# Fitting a nanobody to a CBS domain-containing protein

This site on a CBS domain-containing protein posed a chemical problem: greasy helical side chains lay among charged and polar groups, which are costly to strip of water. A binder had to accommodate both.

The target sequence: MLPQLEEIEKRRKSLDLSQKELAKMVGVSQSMIAKIETGRINPSYTKTKDIFDLFESLEKKRETKIGEILEGKVVGIQKNDTVSKATRIMNDTGYSQLPVFDGTRIVGSITEKTVLNQILVRKDPKQLSTVTVELIMEDAFPTVNEDTPITVISSLLQYSQAVLVTKKGHIRGIVTKADLLKFVSKH

The starting nanobody: QVQLVESGGGLVQAGGSLRLSCAASGYILSIEAMGWFRQAPGKEREGVAAMLMGDGFALYADSVKGRFTISRDKGKNTVYLQMDSLKPEDTATYYCAAVVQTRDGEWTTQWGQGTQVTVSS

Here is the predicted structure of the unmutated complex.
């Protein structure tokens, strides 16, 4: 059963769509969308279905859970590994950040910025092979469960370089802004 | 005694390029890292780029990544900073720094005197 026509404006606005954008997506003029929303015309059953099917598709994309798009394994580092090893991993992978573990437990984070700003100006200079990640690491990235909507992840990435994803207390993945941009551009 | 000497600073127009060099001299047993920091008036000193001298791995600040390249001269205790696509925001005093092992076996961070880079619009 199709929703009532007066819901079109509300659902369009909740998806942040202009009348022009909606019209383009369903193959009608902006004027036609405007007239539908003001009740001046009634579209055909088929066109009405097209509009509401589009809304459902777009709303489903906004509700996508982060666990559905995670790929690969988490690349991280142990707290007692050297900063040199962390730098090598970042150079080899192209990652600018790594989660820091103690065994399987997340205990911090290290980024290219962290290493750059601290490796040459350490409080107690000593041989680089003795400088461990634990000595310079920062707080752990924010953590969410795999059922978290992508929109929540996007909001967290305004304040953190990465977000960790768990399943039943275990780290399952890591997400960056670049990872989300890649998903959005594919879909 | 260990000394770091920077060169290559100057005045350049926006979009231009400069190449800084830093040579370490004196009684040095080893150098594990060399790099560049910068400080603009009224701002905190910030890291620009660094290199781990053993493996040649490089690190960059986000604001310069893709525009600046740190490199080294094999067989010499010298690093270079190639600065391309310069912006007025890159205007600062640029300092070389190195983590060195002196002849006494002690590890220390050495700093250069700094070289001015000015980017006009």
């Amino acid at each position: 059963m199709l929703p009532q026509l007066e819901e079109i404006e509300k659902r369009r606005k909740s998806l942040d769509l202009s009348q022009k954008e909606l019209a383009k997506m369903v193959g009608v003029s902006q004027s036609m969308i405007a007239k539908i929303e003001t009740g001046r015309i009634n579209p055909s059953y088929t066109k009405t279905k097209d509009i509401f099917d589009l809304f459902e598709s777009l709303e489903k994309k906004r509700e996508t859970k982060i666990g559905e798009i995670l790929e690969g394994k988490v690349v991280g580092i142990q707290k007692n590994d050297t900063v040199s090893k962390a730098t090598r991993i970042m150079n080899d992978t192209g990652y600018s950040q790594l989660p820091v573990f103690d065994g399987t437990r997340i205990v911090g984070s290290i980024t290219e910025k962290t290493v750059l700003n601290q490796i040459l100006v350490r409080k107690d200079p000593k041989q680089l092979s003795t400088v461990t990640v634990e000595l310079i690491m920062e707080d752990a990235f924010p953590t969410v469960n795999e059922d978290t909507p992508i929109t929540v992840i996007s909001s967290l990435l305004q304040y953190s370089q990465a977000v960790l994803v768990t399943k039943k207390g275990h780290i399952r993945g890591i997400v960056t802004k670049a990872d989300l941009l890649k998903f959005v551009s594919k879909h | 005694q260990v000394q770091l000497v920077e060169s290559g600073g100057g005045l350049v127009q926006a979009g231009g390029s400069l190449r800084l060099s830093c040579a370490a001299s004196g009684y040095i047993l080893s150098i594990e890292a060399m790099g560049w920091f910068r400080q603009a008036p009224g701002k905190e000193r910030e890291g620009v780029a660094a290199m781990l001298m053993g493996d040649g791995f490089a690190l960059y600040a986000d604001s310069v990544k893709g525009r600046f390249t740190i490199s080294r001269d094999k067989g010499k205790n010298t690093v270079y900073l190639q600065m391309d696509s310069l912006k007025p925001e890159d205007t600062a005093t640029y300092y070389c720094a190195a983590v060195v092992q002196t002849r006494d076996g002690e590890w220390t961070t050495q700093w250069g005197q700094g070289t001015q880079v000015t980017v006009s619009s």

Every structure and every effect on binding came from computation, not experiment. Numbering runs sequentially along each chain, not by an antibody convention, and all substitutions were in the binder.

## The CDRs against the helices

We began with L52S in CDR2, where leucine had rested against target S84, T87 and L128. This binder was predicted to underperform the starting design. Serine only grazed target L128, and binder F57 moved toward the vacated patch, suggesting that the patch needed nonpolar cover.

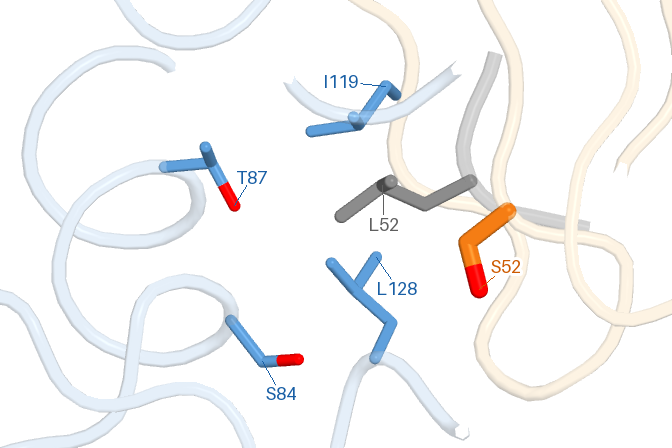
L52S near target S84, T87 and L128, with the old side chain gray, the new one orange and target residues blue. Each close-up shows one of several predicted models, with close polar atoms joined by dashes; some don't hold up in repeat predictions, and the text doesn't count them.

Next came G35E in CDR1, where glycine had just brushed target L120. The binder showed a large loss in predicted affinity. No reliable pose emerged, so we could only infer that glutamate was too large or too charged for this spot.

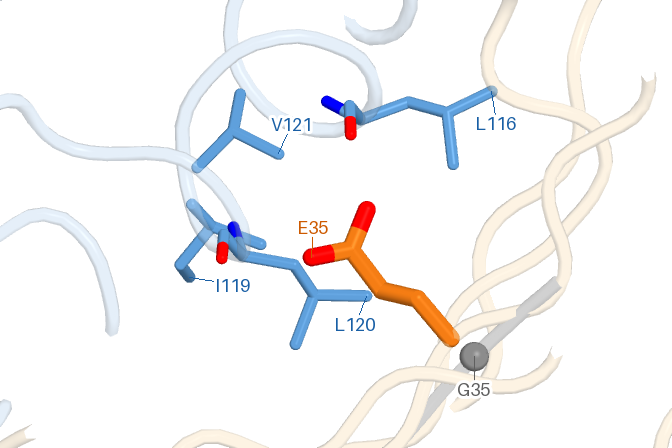
G35E laid onto the earlier pose, near target L116, I119, L120 and V121.

L59R replaced a CDR2 leucine lying against target T87, E112, V115 and L116. In the model, it strongly disfavored complex formation. Arginine formed a salt bridge with target E112 but lost V115, and binder A58 lost its backbone hydrogen bond to target N91. The charge pair apparently could not repay the disturbed fit.

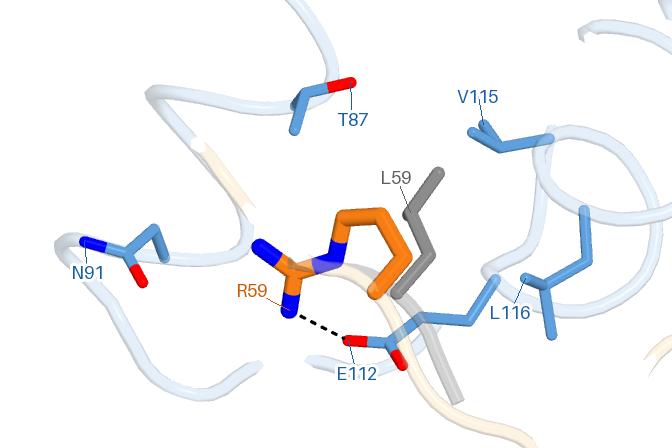
L59R among target T87, N91, E112, V115 and L116.

Still on the starting design, F57L changed a CDR2 ring that touched target R88 and N91. This binder outperformed the running best in predicted binding and took its place. Leucine kept both contacts and added target T87, while binder D55 gained a salt bridge to target R88. The smaller side chain probably settled more easily against the helix.

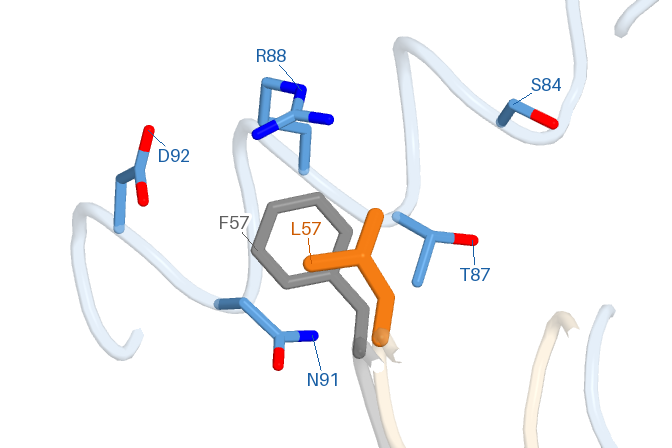
F57L beside target T87, R88 and N91.

D55T then replaced the aspartate in that bridge to target R88. A large loss in computed affinity followed. The nanobody adopted a different pose, with threonine scarcely reaching target E112, so the aspartate may have helped orient CDR2.

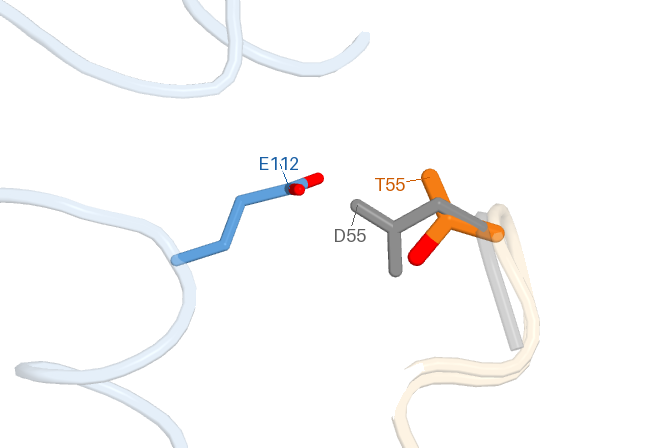
D55T near target E112, with the old binder laid onto the new pose.

In CDR3, A97D changed an alanine that leaned on target L120. It was predicted to disfavor complex formation. Aspartate still touched that leucine, but binder V99 lost contact with it and binder T109 lost a hydrogen bond to its backbone. A carboxylate was probably costly against so greasy a neighbor.

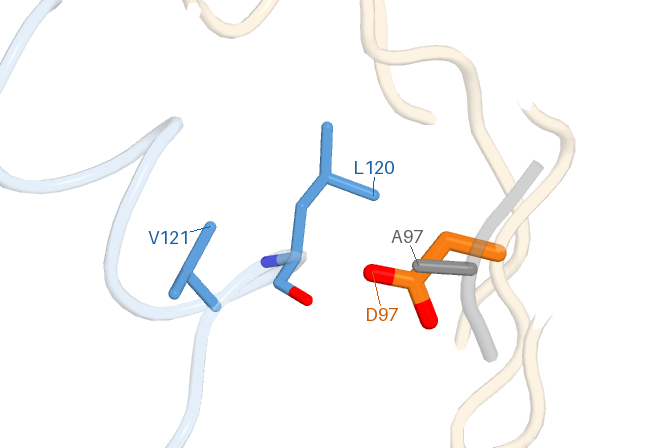
A97D beside target L120 and V121.

## Around target T87 and L128

The next round paired E32D with L52W. In CDR1, E32 had touched target Q127 and L128, bonding to the latter's backbone; binder L52 had covered target S84, T87 and L128. The pair was predicted to outperform the running best, and both were carried forward alongside F57L.

The pose shifted. Aspartate hydrogen-bonded to target Q127 and S129 and to the backbone of L128 and S129. Tryptophan spread across target V83, T87, V115, L128 and S129, also bonding to T87. Either richer hydrogen bonding or broader packing could have helped; this round did not separate them.

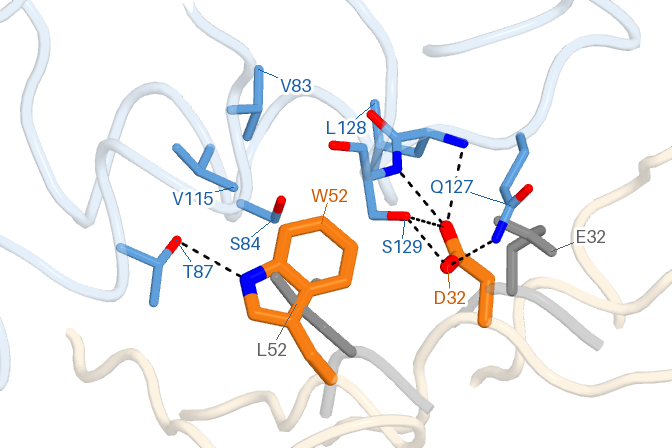
L52W and E32D with target V83, T87, V115, Q127, L128 and S129.

L57F and A58K came together. The leucine had contacted target T87, R88 and N91, and the alanine's backbone had bonded to N91. Modelled affinity fell below the running best. Lysine kept the backbone bond, but phenylalanine lost target T87, and binder R45 left target L120. That echoed the earlier preference for leucine, although lysine may have shared the blame.

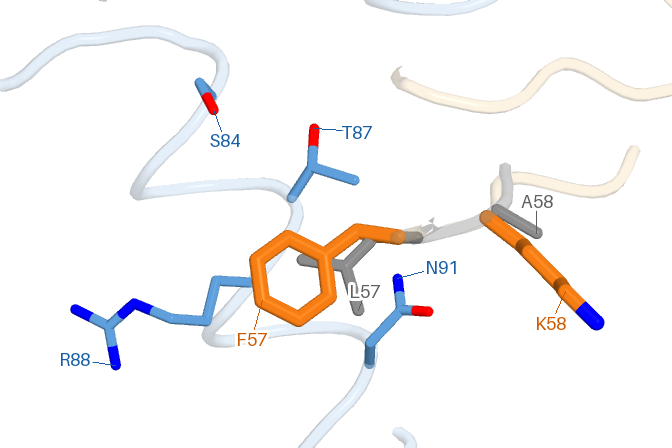
L57F and A58K near target T87, R88 and N91.

W52Y exchanged the tryptophan spanning target V83, T87, V115, L128 and S129. In the prediction, it disfavored complex formation. Tyrosine kept a hydrogen bond to target T87 but lost V83, V115 and S129, and the shifted pose cost binder D32 some hydrogen bonds. Accommodating the hydroxyl may have displaced the loops.

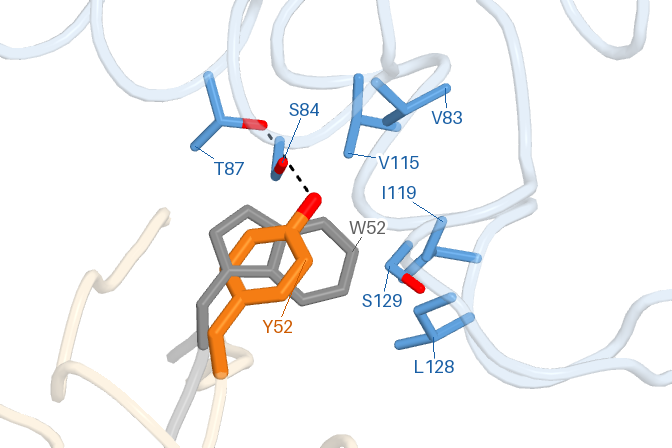
W52Y among target V83, S84, T87, V115 and L128.

L29R with W52L replaced that same tryptophan and a CDR1 leucine that had no lasting target contact. This binder roughly matched the running best in predicted binding and was not kept. Arginine found no steady partner, leucine returned to target S84, T87 and L128, and binder D32 again lost bonds. The contacts did not explain the tie.

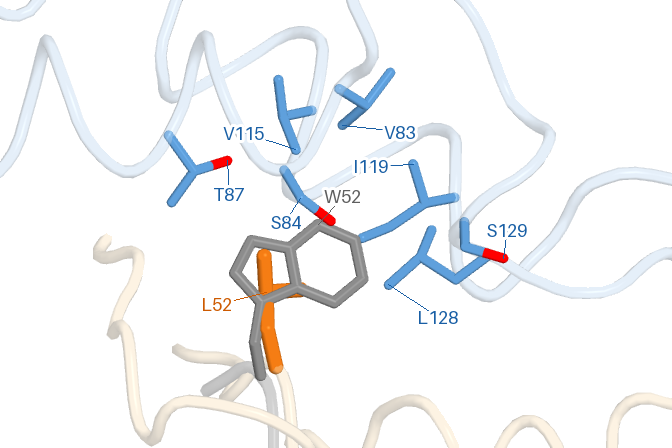
W52L near target S84, T87 and L128.

## CDR3 and the neighboring loops

V99L lengthened a CDR3 residue that by then rested on target I119. The binder showed a gain in predicted affinity and became the running best. Leucine reached target R122 and L128, and binder D55 gained a hydrogen bond to target S84. The extra nonpolar reach probably filled space beside the target loop.

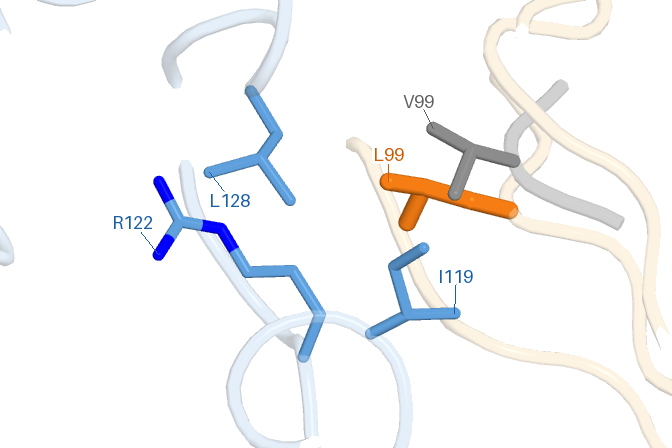
V99L with target I119, R122 and L128.

Then came L59S with G105P. The leucine had covered target T87, E112, V115 and L116, while the CDR3 glycine had skimmed target D124 and P125. Together they were predicted to disfavor complex formation. In a different pose, serine touched target L116 and bonded to N117, and proline made no steady contact. Lost packing was a plausible cause, as was a stiffened loop.

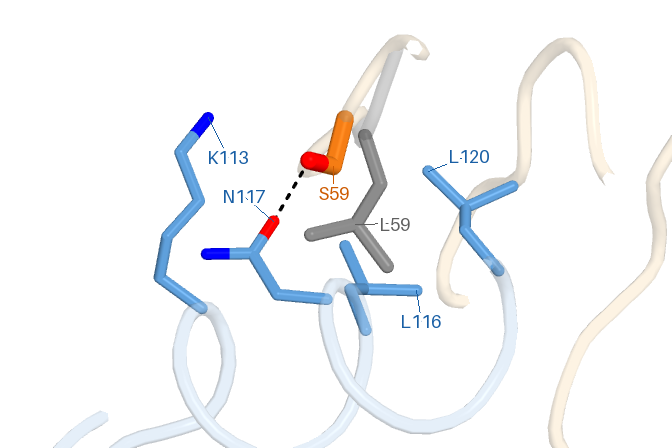
L59S near target L116 and N117, with the old binder laid onto the new pose.

L57A and L59G trimmed two leucines that together covered target T87, R88, N91, E112, V115 and L116. This binder was expected to underperform the running best. It sat differently, with alanine only brushing target E112 and L116, and glycine L116 and L120. Too little side chain seemingly remained to seat CDR2.

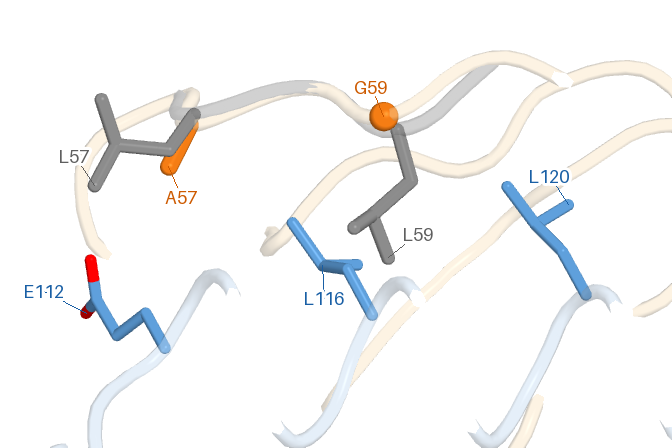
L59G and L57A near target E112, L116 and L120, with the old binder laid onto the new pose.

W52F revisited the tryptophan that bonded to target T87 and covered the surrounding patch. Computed affinity was about level with the running best, and tryptophan stayed. Phenylalanine touched the same residues without the hydrogen bond, suggesting that this bond was dispensable.

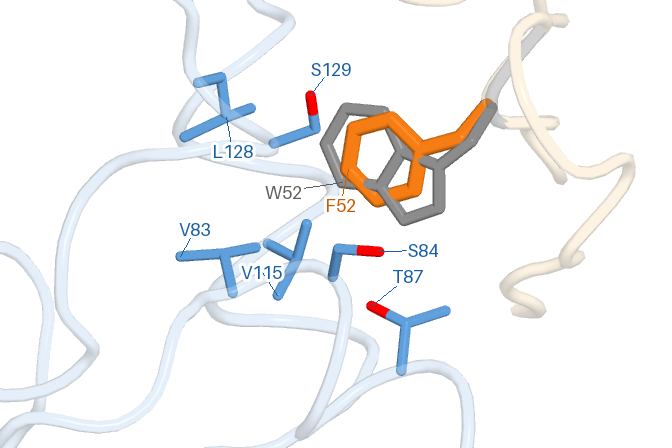
W52F among target V83, T87, V115, L128 and S129.

D32N was combined with G105L. The aspartate had bonded along target Q127 to S129, and the glycine had lain lightly against target D124 and P125. The pair disfavored complex formation in the model. The pose changed: asparagine bonded to target N91, while leucine touched target K85 and bonded through its backbone to S84. Either the lost charge or the added bulk could have unseated the binder.

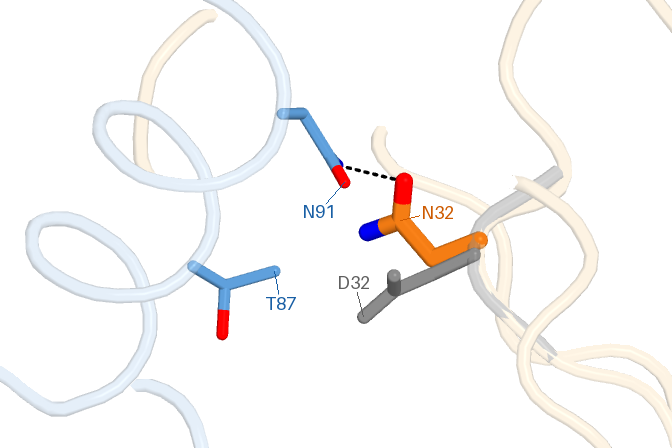
D32N near target T87 and N91, with the old binder laid onto the new pose.

## The whole interface

The best design overall carried E32D, L52W, F57L and V99L. It had a confidently modelled interface and was predicted to bind far better than the start.

Its sequence: QVQLVESGGGLVQAGGSLRLSCAASGYILSIDAMGWFRQAPGKEREGVAAMWMGDGLALYADSVKGRFTISRDKGKNTVYLQMDSLKPEDTATYYCAALVQTRDGEWTTQWGQGTQVTVSS

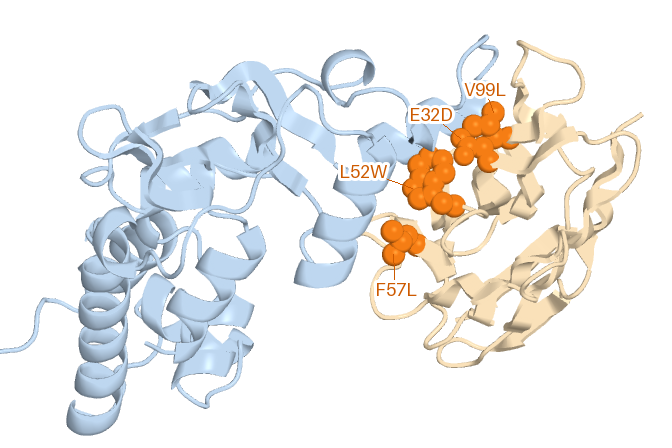
The final complex, with the target pale blue, the binder pale orange and the substituted side chains as orange spheres.

The predictions favored a nonpolar center, with binder leucines at 57 and 59 against the helices and at 99 reaching target R122 and L128. Binder position 52 accepted tryptophan or phenylalanine, and leucine at least alongside L29R, but fared worse with hydroxyl-bearing serine or tyrosine.

Around that center, they favored aspartate at binder 55, near target S84, and designs with aspartate at 32, facing target Q127 to S129, although position 32 was never changed alone. Untested binder residues completed the modelled interface: framework F37, R45 and W111 covered target L120, K65 paired with target E112, and CDR3 residues 106 to 109 held the target loop around K123.

The predictions argued against charged side chains at binder positions 35, 59 and 97, even where a salt bridge formed, and against designs that cut the CDR2 leucines down to very small residues.